Student: The target is a zinc uptake regulator of the Fur family, from Micrococcales.

Target sequence: MTTAVRRTRQQLAILEALTAREDFVAAQELHAAMGRDGHKVGLATVYRALQTFDEAGEVDSILTETGESLYRACRTPQHHHHLLCRECGTAVEIDGPVVEQWTETIAREHGFTEPTHTIEIYGRCSDCS

Starting antibody Fv, with heavy (HC) and light (LC) chains each numbered sequentially: VH: QVQLQESGPGLVKPSETLSLTCTVSGFPVNSYWQHWVRQAPGKGLEWLGVILHQGLTFYNTPFTSRLTISVDTSKNQFSLKLSSVTAADTAVYYCARDKFNAYDHWGQGTLVTVSS VL: EIVLTQSPDFQSVTPKEKVTITCRASQSVEDYLHWYQQKPDQSPKLLIKHASELESGIPSRFSGSGSGTDFTLTINSLEAEDAATYYCQQTFETPLTFGQGTKLEIK

The two are predicted to dock like this:
Amino acid sequence: MTTAVRRTRQQLAILEALTAREDFVAAQELHAAMGRDGHKVGLATVYRALQTFDEAGEVDSILTETGESLYRACRTPQHHHHLLCRECGTAVEIDGPVVEQWTETIAREHGFTEPTHTIEIYGRCSDCS
Amino acid sequence: QVQLQESGPGLVKPSETLSLTCTVSGFPVNSYWQHWVRQAPGKGLEWLGVILHQGLTFYNTPFTSRLTISVDTSKNQFSLKLSSVTAADTAVYYCARDKFNAYDHWGQGTLVTVSS
Amino acid sequence: EIVLTQSPDFQSVTPKEKVTITCRASQSVEDYLHWYQQKPDQSPKLLIKHASELESGIPSRFSGSGSGTDFTLTINSLEAEDAATYYCQQTFETPLTFGQGTKLEIK
């Protein structure tokens, strides 16, 4: 009862614009798309909103090999991994059970508990091959 | 002509679920954000929540565990369910269309009384 | 949450006079402040949006001003049909909130 999640009108619009997409997108591209749709929101506001959503668990984020953050609205609460196209940025969610089991096994074998991990796989999609 | 109209039972027993539907005409229900607002007898207006174009919802803090807002685009309707009601939930319930932050059209309101 | 405090709670006013109602926000809401009129047994009706934009179809005797935390609704020449309760609303951040209302009556 102590803290409600507060969202500004601009934050709601940004989250909605992100949710309407299927792909991972950089803040600059989301801002450009919102501008094309008539939204008058600044790029800095989009950056800050995406960071806020990421911290709150409302979006998935991945880091490209060049260090750029890409964002997508969360589709499930489950821990997911991605196969990323280096060329076009297409992302495919991959089944996590095998990866989850492997990471737990490795942690147990070395006496660790409550392991966490971040795993992304990079390649080229069929359209870019 | 833009019109919103609330419908649903006017009497609900304590601990049960209050269920209302807002029927929208003159525009597609998913082309604007839609809100629910209520007003207890003799009291002011209280925002309950919003449903966005894509079905994402945000609720006022006291209602986060009891409130569900949903949309049915095939019937051009959106709805409210409030579980575990008490006498404190007796109010006139309004649906309202959000056009550029302001509510330019409201339903006529429907009184829901929570009583044994 | 952002609290909106209206002043006065109630005012009895002579027709043709100027009426001023204020709304103070507990933190800045920029210009995301809107005014509604509610007559007895009716739904609210939008008067002013974004602090100062008159809604289509609303008489020009209504005007709004302010930004940030301090806002004013003005009725320049009160008509008998303006007897109603007036609410301000902020839509700057959730939870969205309304002021407690100002009831105007005609003397």
């Amino acid at each position: 009862m102590t803290t409600a999640v507060r969202r500004t009108r601009q934050q709601l619009a940004i989250l909605e614009a992100l949710t309407a997409r299927e792909d991972f997108v950089a803040a600059q591209e989301l801002h450009a798309a919102m501008g094309r749709d008539g939204h008058k929101v600044g790029l800095a506001t989009v950056y800050r909103a995406l960071q806020t959503f990421d911290e709150a668990g409302e979006v998935d984020s991945i880091l490209t090999e060049t260090g750029e953050s890409l964002y997508r609205a969360c589709r499930t609460p489950q821990h997911h991994h991605h196969l990323l196209c280096r060329e076009c940025g297409t992302a495919v969610e991959i089944d996590g059970p095998v990866v989850e089991q492997w990471t737990e096994t490795i942690a147990r074998e070395h006496g660790f508990t409550e392991p966490t991990h971040t795993i992304e796989i990079y390649g080229r999609c069929s359209d870019c091959s | 002509q833009v019109q919103l109209q609330e419908s649903g039972p006017g009497l609900v027993k304590p601990s049960e679920t209050l269920s209302l539907t807002c029927t929208v005409s003159g525009f597609p229900v998913n082309s604007y954000w839609q809100h629910w607002v209520r007003q207890a007898p003799g009291k002011g207006l209280e925002w309950l929540g919003v449903i966005l174009h894509q079905g994402l919802t945000f609720y006022n803090t006291p209602f986060t565990s009891r409130l569900t807002i949903s949309v049915d685009t095939s019937k051009n309707q959106f709805s409210l369910k409030l579980s575990s009601v008490t006498a404190a939930d007796t109010a006139v319930y309004y649906c309202a269309r959000d056009k550029f932050n302001a509510y330019d059209h409201w339903g006529q309101g429907t009184l829901v009384t929570v009583s044994s | 949450e952002i609290v909106l405090t209206q002043s006065p709670d109630f005012q009895s006013v002579t027709p043709k006079e100027k009426v001023t109602i204020t709304c103070r926000a507990s933190q800045s809401v920029e210009d995301y402040l809107h005014w509604y009129q509610q007559k007895p047994d009716q739904s609210p009706k939008l008067l002013i949006k974004h602090a100062s934009e008159l809604e289509s179809g609303i008489p020009s005797r209504f005007s709004g001003s302010g930004s940030g935390t301090d806002f004013t609704l003005t009725i320049n020449s009160l008509e008998a049909e303006d007897a109603a309760t007036y609410y301000c609303q902020q839509t700057f951040e959730t939870p969205l909130t309304f002021g407690q209302g100002t009831k105007l009556e005609i003397k």

Tutor: Every structure and outcome here is a model's prediction, not an experimental result.

Student: If the binder carried HC W33->R and HC H53->R, would its binding get stronger?

Tutor: No, it is predicted to weaken sharply. In the starting design, HC W33 in CDR-H1 lies against target R9, L12, A13 and E16, and both it and HC H53 hydrogen-bond to E16. This candidate has no reliable placement, so its contacts are unknown. Losing the broad tryptophan ring may be costly, but the mutations come together. The starting design remains the current lead.

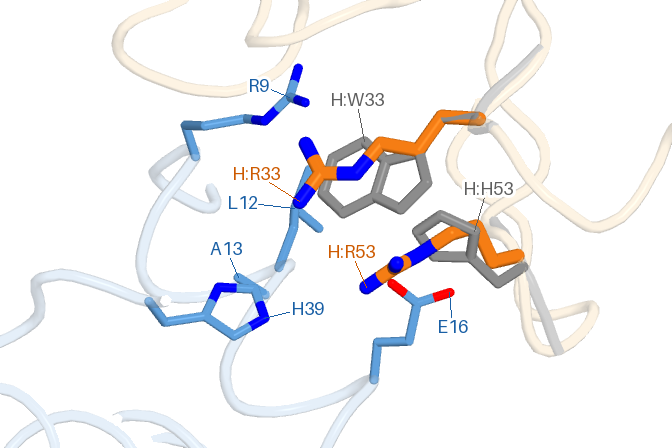
HC W33->R and HC H53->R are laid onto the earlier pose near target R9, L12, A13 and E16, with old side chains gray, new ones orange and target residues blue. These views use one predicted model apiece and draw its polar contacts as dashes; a bond that most other predictions lack is treated as absent in the text.

Student: Is HC H53->R alone an upgrade or a downgrade?

Tutor: A predicted upgrade, and it becomes the current lead. This CDR-H2 position keeps its packing and backbone hydrogen bond with target E16, while a salt bridge replaces the histidine's hydrogen bond. Positive charge probably suits that glutamate. Elsewhere, LC E93 gains a salt bridge to target R6, and HC Q54 loses its backbone bond to E16. The result also implicates HC W33->R in the previous loss.

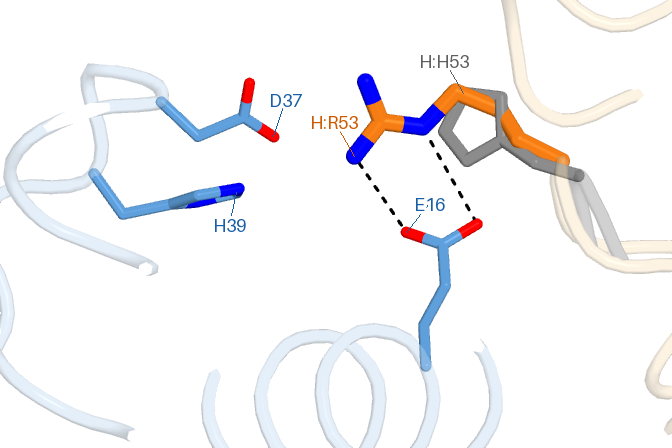
HC H53->R is shown with target E16, D37 and H39.

Student: Would LC T91->S with LC T94->I disrupt binding?

Tutor: No, predicted binding looks undisturbed. In CDR-L3, LC residue 91 only grazes target R9 either way. LC I94 gives up threonine's side-chain hydrogen bond to the target R7 backbone, keeps the bond between backbones, and rests against target R6, R7 and L12. That packing may offset the lost bond and the packing lost by LC F92 and E93. Neither mutation is kept.

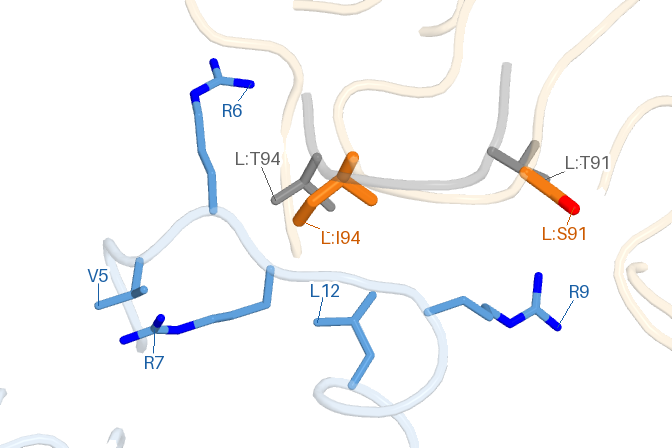
LC T91->S and LC T94->I are shown with target R6, R7, R9 and L12.

Student: Would HC Q54->L together with LC T94->W strengthen binding?

Tutor: No, it is expected to weaken instead. HC residue 54 trades target A20 for E16 and T19, while LC W94 lies against target T8, R9 and L12. The binder shifts, losing the backbone pairing of LC residue 94 with target R7 and of LC F92 with R9. Tryptophan may be too bulky here, though its effect is not isolated. The current lead stands.

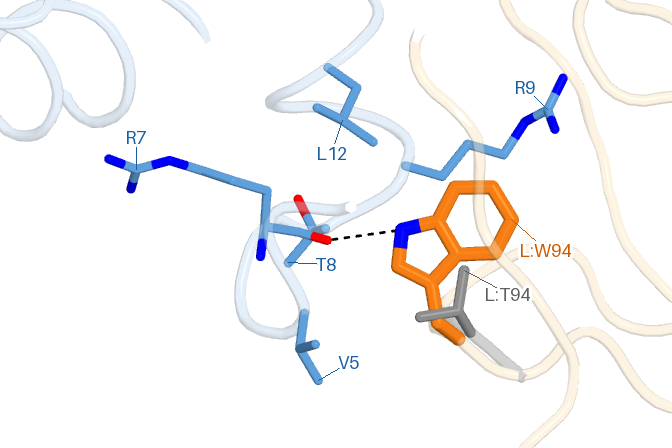
LC T94->W is shown near target R7, T8, R9 and L12, with the old binder laid onto the new pose.

Student: Is HC D98->G an upgrade or a downgrade?

Tutor: A large predicted downgrade, so it is dropped. HC D98 in CDR-H3 forms a salt bridge with target R9. Glycine has no side chain to pair with that charge, and the model cannot place the candidate with confidence. This suggests that the salt bridge anchors the interface.

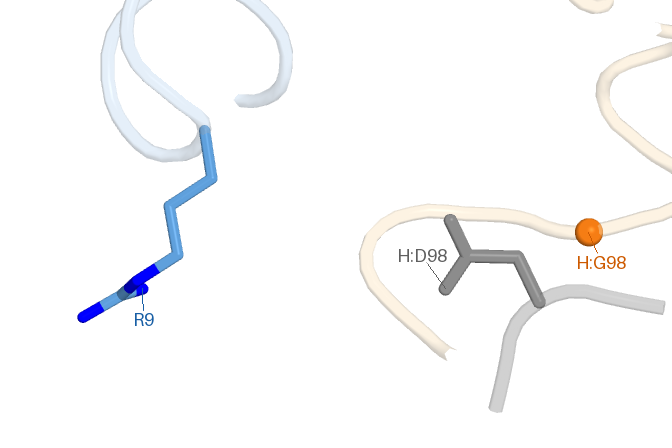
HC D98->G is shown with target R9.

Student: Would HC R53->F disrupt binding?

Tutor: Yes, modelled binding is badly disrupted. Phenylalanine keeps the packing and backbone hydrogen bond with target E16 but cannot form the salt bridge. HC Q54 regains its backbone bond to E16, and LC F92 loses contact with target T8. A nonpolar ring seems a poor neighbour for the glutamate's charge, and arginine stays.

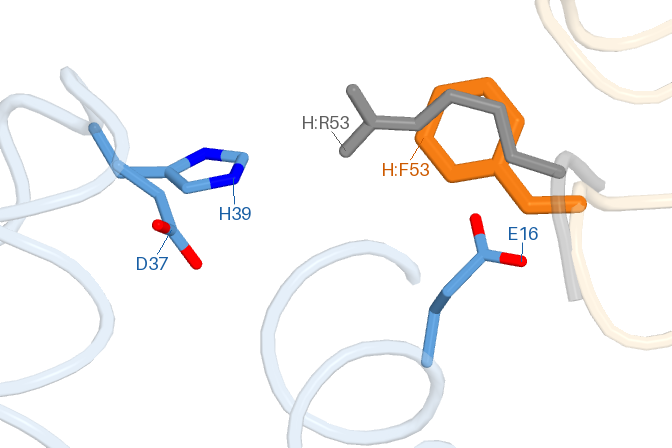
HC R53->F is shown with target E16, D37 and H39.

Student: If the binder carried LC E93->D, would it bind more strongly?

Tutor: No, it is predicted to bind far more weakly, so glutamate stays. Aspartate retains the packing and salt bridge with target R6 and also touches target T8, which LC F92 stops touching. The shorter side chain might strain the local fit, but the contacts do not explain so large a loss.

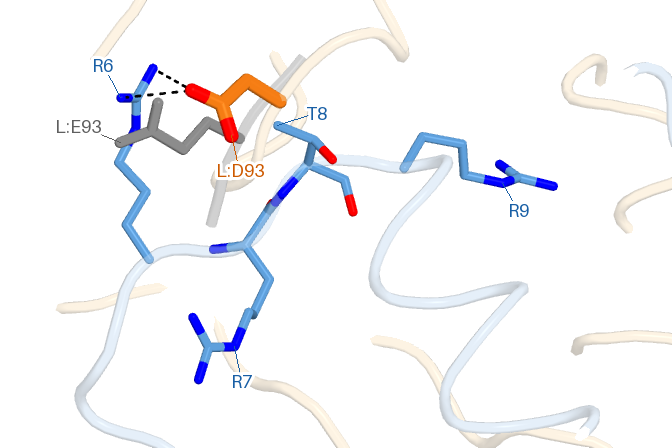
LC E93->D is shown with target R6, R7, T8 and R9.

Student: Is the candidate with HC R53->Y and LC F92->Y an upgrade or a downgrade?

Tutor: A steep downgrade in the predictions, and neither mutation carries forward. HC Y53 still lies against target E16 but lacks the salt bridge. LC Y92 keeps its backbone bond to target R9 and loses the packing on T8. The resemblance to HC R53->F suggests that the ring at HC position 53 could account for the loss, leaving LC Y92's own effect uncertain.

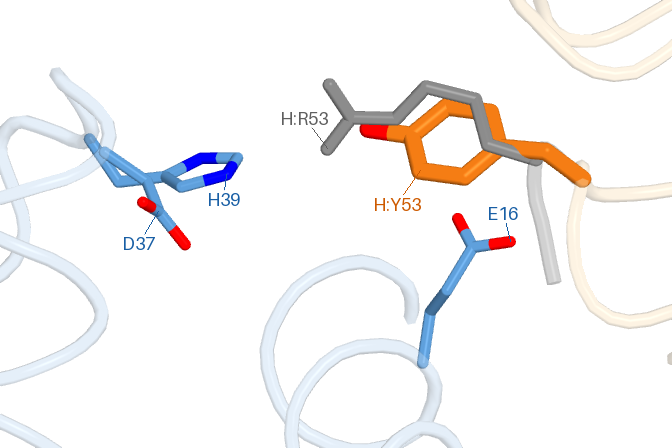
HC R53->Y is shown with target E16, D37 and H39.

Student: Would LC T94->I by itself disrupt binding?

Tutor: No, computed binding is about the same, and the current lead keeps threonine. Isoleucine again preserves the backbone pairing with target R7, and exchanges the hydroxyl's hydrogen bond for packing against R7 and L12. The hydroxyl appears dispensable when a compact, branched side chain takes its place.

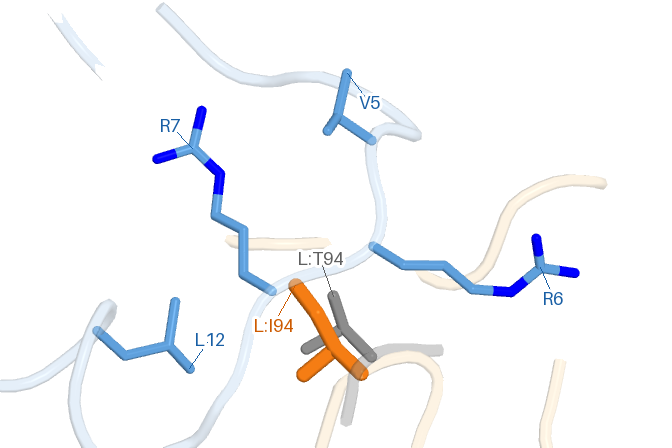
LC T94->I is shown with target V5, R6, R7 and L12.

Student: Would binding get stronger with LC T94->E?

Tutor: No, it is expected to weaken greatly, so the mutation is dropped. Threonine bonds to the target R7 backbone, whereas the glutamate candidate has no trustworthy placement. Despite the nearby arginines, a carboxylate may fit poorly between target backbone and the nonpolar L12.

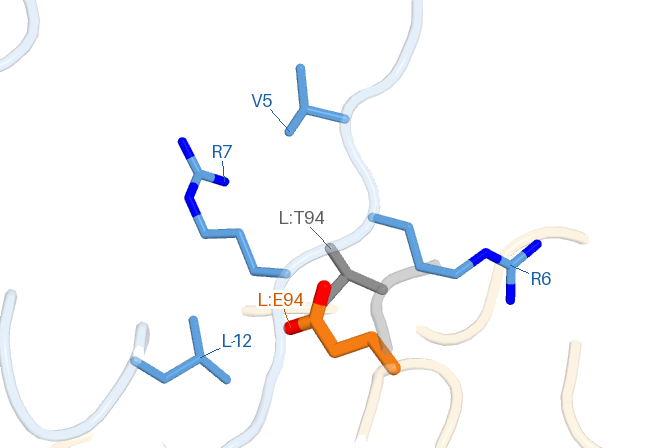
LC T94->E is shown with target V5, R6, R7 and L12.

Student: Is HC F100->G an upgrade or a downgrade?

Tutor: A predicted upgrade, and it joins the current lead. HC F100 in CDR-H3 only brushes target R9, and glycine makes no lasting contact. Elsewhere, HC Q54 gains contact with target T19. Removing a large, little-used ring may let the loop settle more comfortably, though the local contacts offer no clear explanation.

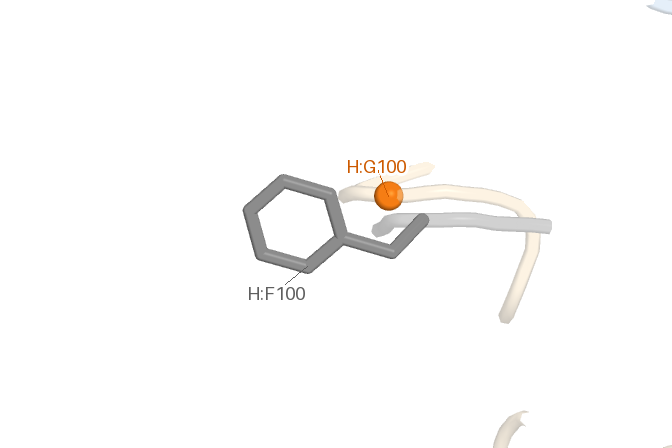
HC F100->G is shown with no target residue close enough to be drawn.

Student: Would HC N101->A disrupt binding?

Tutor: No, it enhances predicted binding and is carried forward. Asparagine both hydrogen-bonds to target R9 and packs against it, while alanine keeps only the packing. LC E93 also gains contact with target T8, and HC Q54 loses contact with E16. A polar group must shed water to enter an interface, so perhaps this hydrogen bond does not repay that cost.

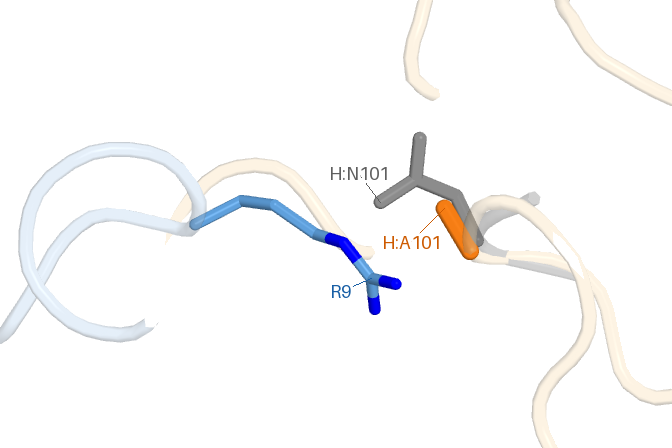
HC N101->A is shown with target R9.

Student: If the binder carried LC F92->V and LC P95->W, would binding get stronger?

Tutor: No, modelled binding is much weaker, and the current lead is unchanged. LC V92 keeps the backbone bond to target R9 but no longer reaches T8. LC W95 meets target A4, V5 and R6, where proline has no steady contact, while LC E93 loses its packing on R6 and T8. Replacing either the aromatic ring or the rigid proline could unsettle CDR-L3, and this candidate cannot separate them.

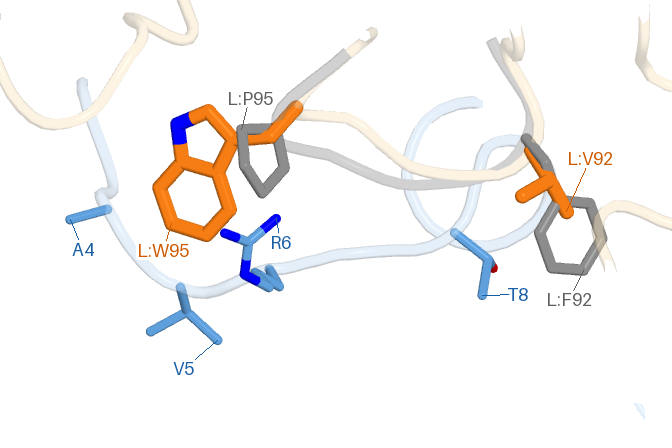
LC F92->V and LC P95->W are shown with target A4, V5, R6 and T8.

Student: Is HC F58->L an upgrade or a downgrade?

Tutor: Neither; it is a predicted sideways move and is not kept. Leucine preserves this CDR-H2 position's contact with target L12 and adds T3 and V5. HC L56 picks up the target's N-terminal residues but leaves T19, and LC E93 loses its packing on target R6. Either hydrophobic side chain seems adequate beside L12.

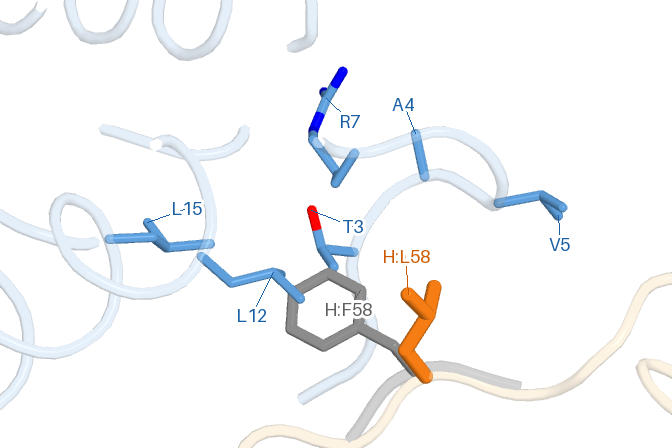
HC F58->L is shown with target T3, V5, L12 and L15.

Student: Would HC R53->K with HC Q54->V disrupt binding?

Tutor: No, the pair enhances predicted binding, and both enter the current lead. HC K53 keeps the packing and backbone bond with target E16 and stays positive, although the salt bridge is gone. HC V54 retains glutamine's contacts with target T19 and A20 and adds packing and a backbone bond to E16. Valine may fit this helix surface well, but neither mutation can be credited separately.

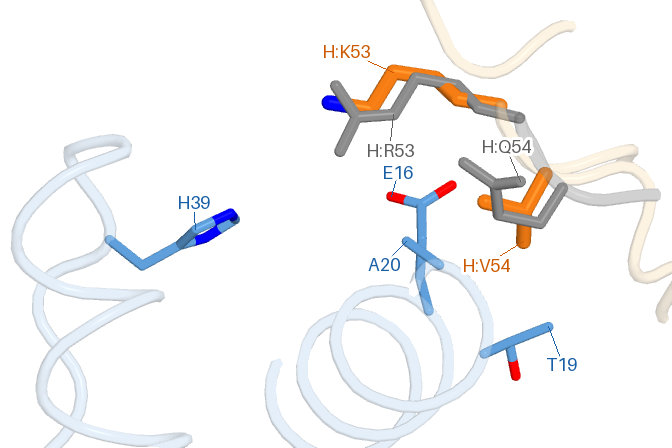
HC R53->K and HC Q54->V are shown with target E16, T19, A20 and H39.

Student: Would LC E93->Q make binding stronger?

Tutor: No, it is expected to stay about the same, so glutamate remains. In the current lead, LC E93 rests against target R6 without a salt bridge, and glutamine does likewise. Together with the aspartate result, this suggests that length matters more than charge here.

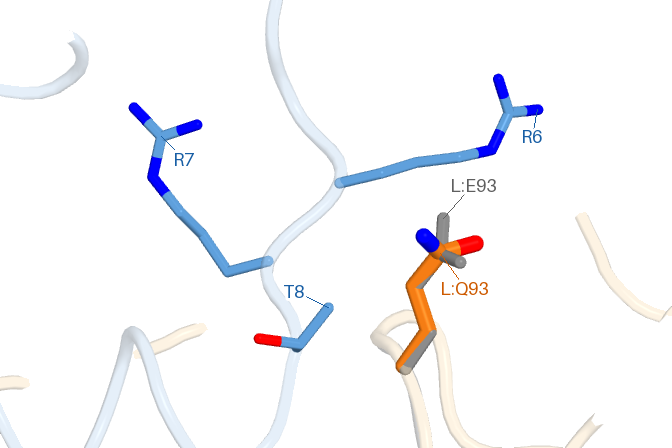
LC E93->Q is shown with target R6, R7 and T8.

Student: Which design is best overall?

Tutor: The one carrying HC H53->K, Q54->V, F100->G and N101->A relative to the start. It is predicted to bind far better than the starting design, with a confidently modelled interface.

Final sequence: VH: QVQLQESGPGLVKPSETLSLTCTVSGFPVNSYWQHWVRQAPGKGLEWLGVILKVGLTFYNTPFTSRLTISVDTSKNQFSLKLSSVTAADTAVYYCARDKGAAYDHWGQGTLVTVSS VL: EIVLTQSPDFQSVTPKEKVTITCRASQSVEDYLHWYQQKPDQSPKLLIKHASELESGIPSRFSGSGSGTDFTLTINSLEAEDAATYYCQQTFETPLTFGQGTKLEIK

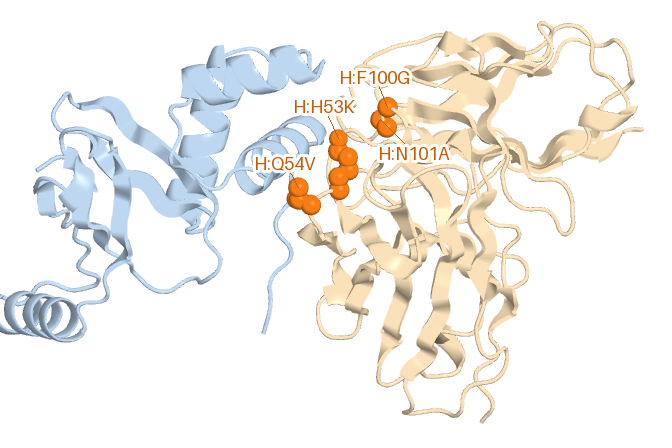
The whole final complex is shown with the target pale blue, the binder pale orange and side chains that differ from the start as orange spheres.

Student: What does this target want from a binder?

Tutor: Along the target helix from R9 to A20, the predictions favor a broad tryptophan at HC 33 and an aspartate at HC 98 to pair with R9. Near target E16, they favor a positive side chain at HC 53, best as lysine alongside valine at HC 54. Phenylalanine or leucine at HC 58 covers target L12, and small residues suit HC 100 and 101.

Along target R6 to R9, they favor keeping the backbone bonds from LC 92 and 94, with glutamate or glutamine at LC 93 and threonine or isoleucine at LC 94. They disfavor removing HC W33 or D98, placing phenylalanine or tyrosine at HC 53, shortening LC E93 and putting glutamate at LC 94. Tryptophan at LC 94 and replacements of LC F92 or P95 also look risky, though that evidence, like that for HC W33 and Y53, comes only from paired mutations.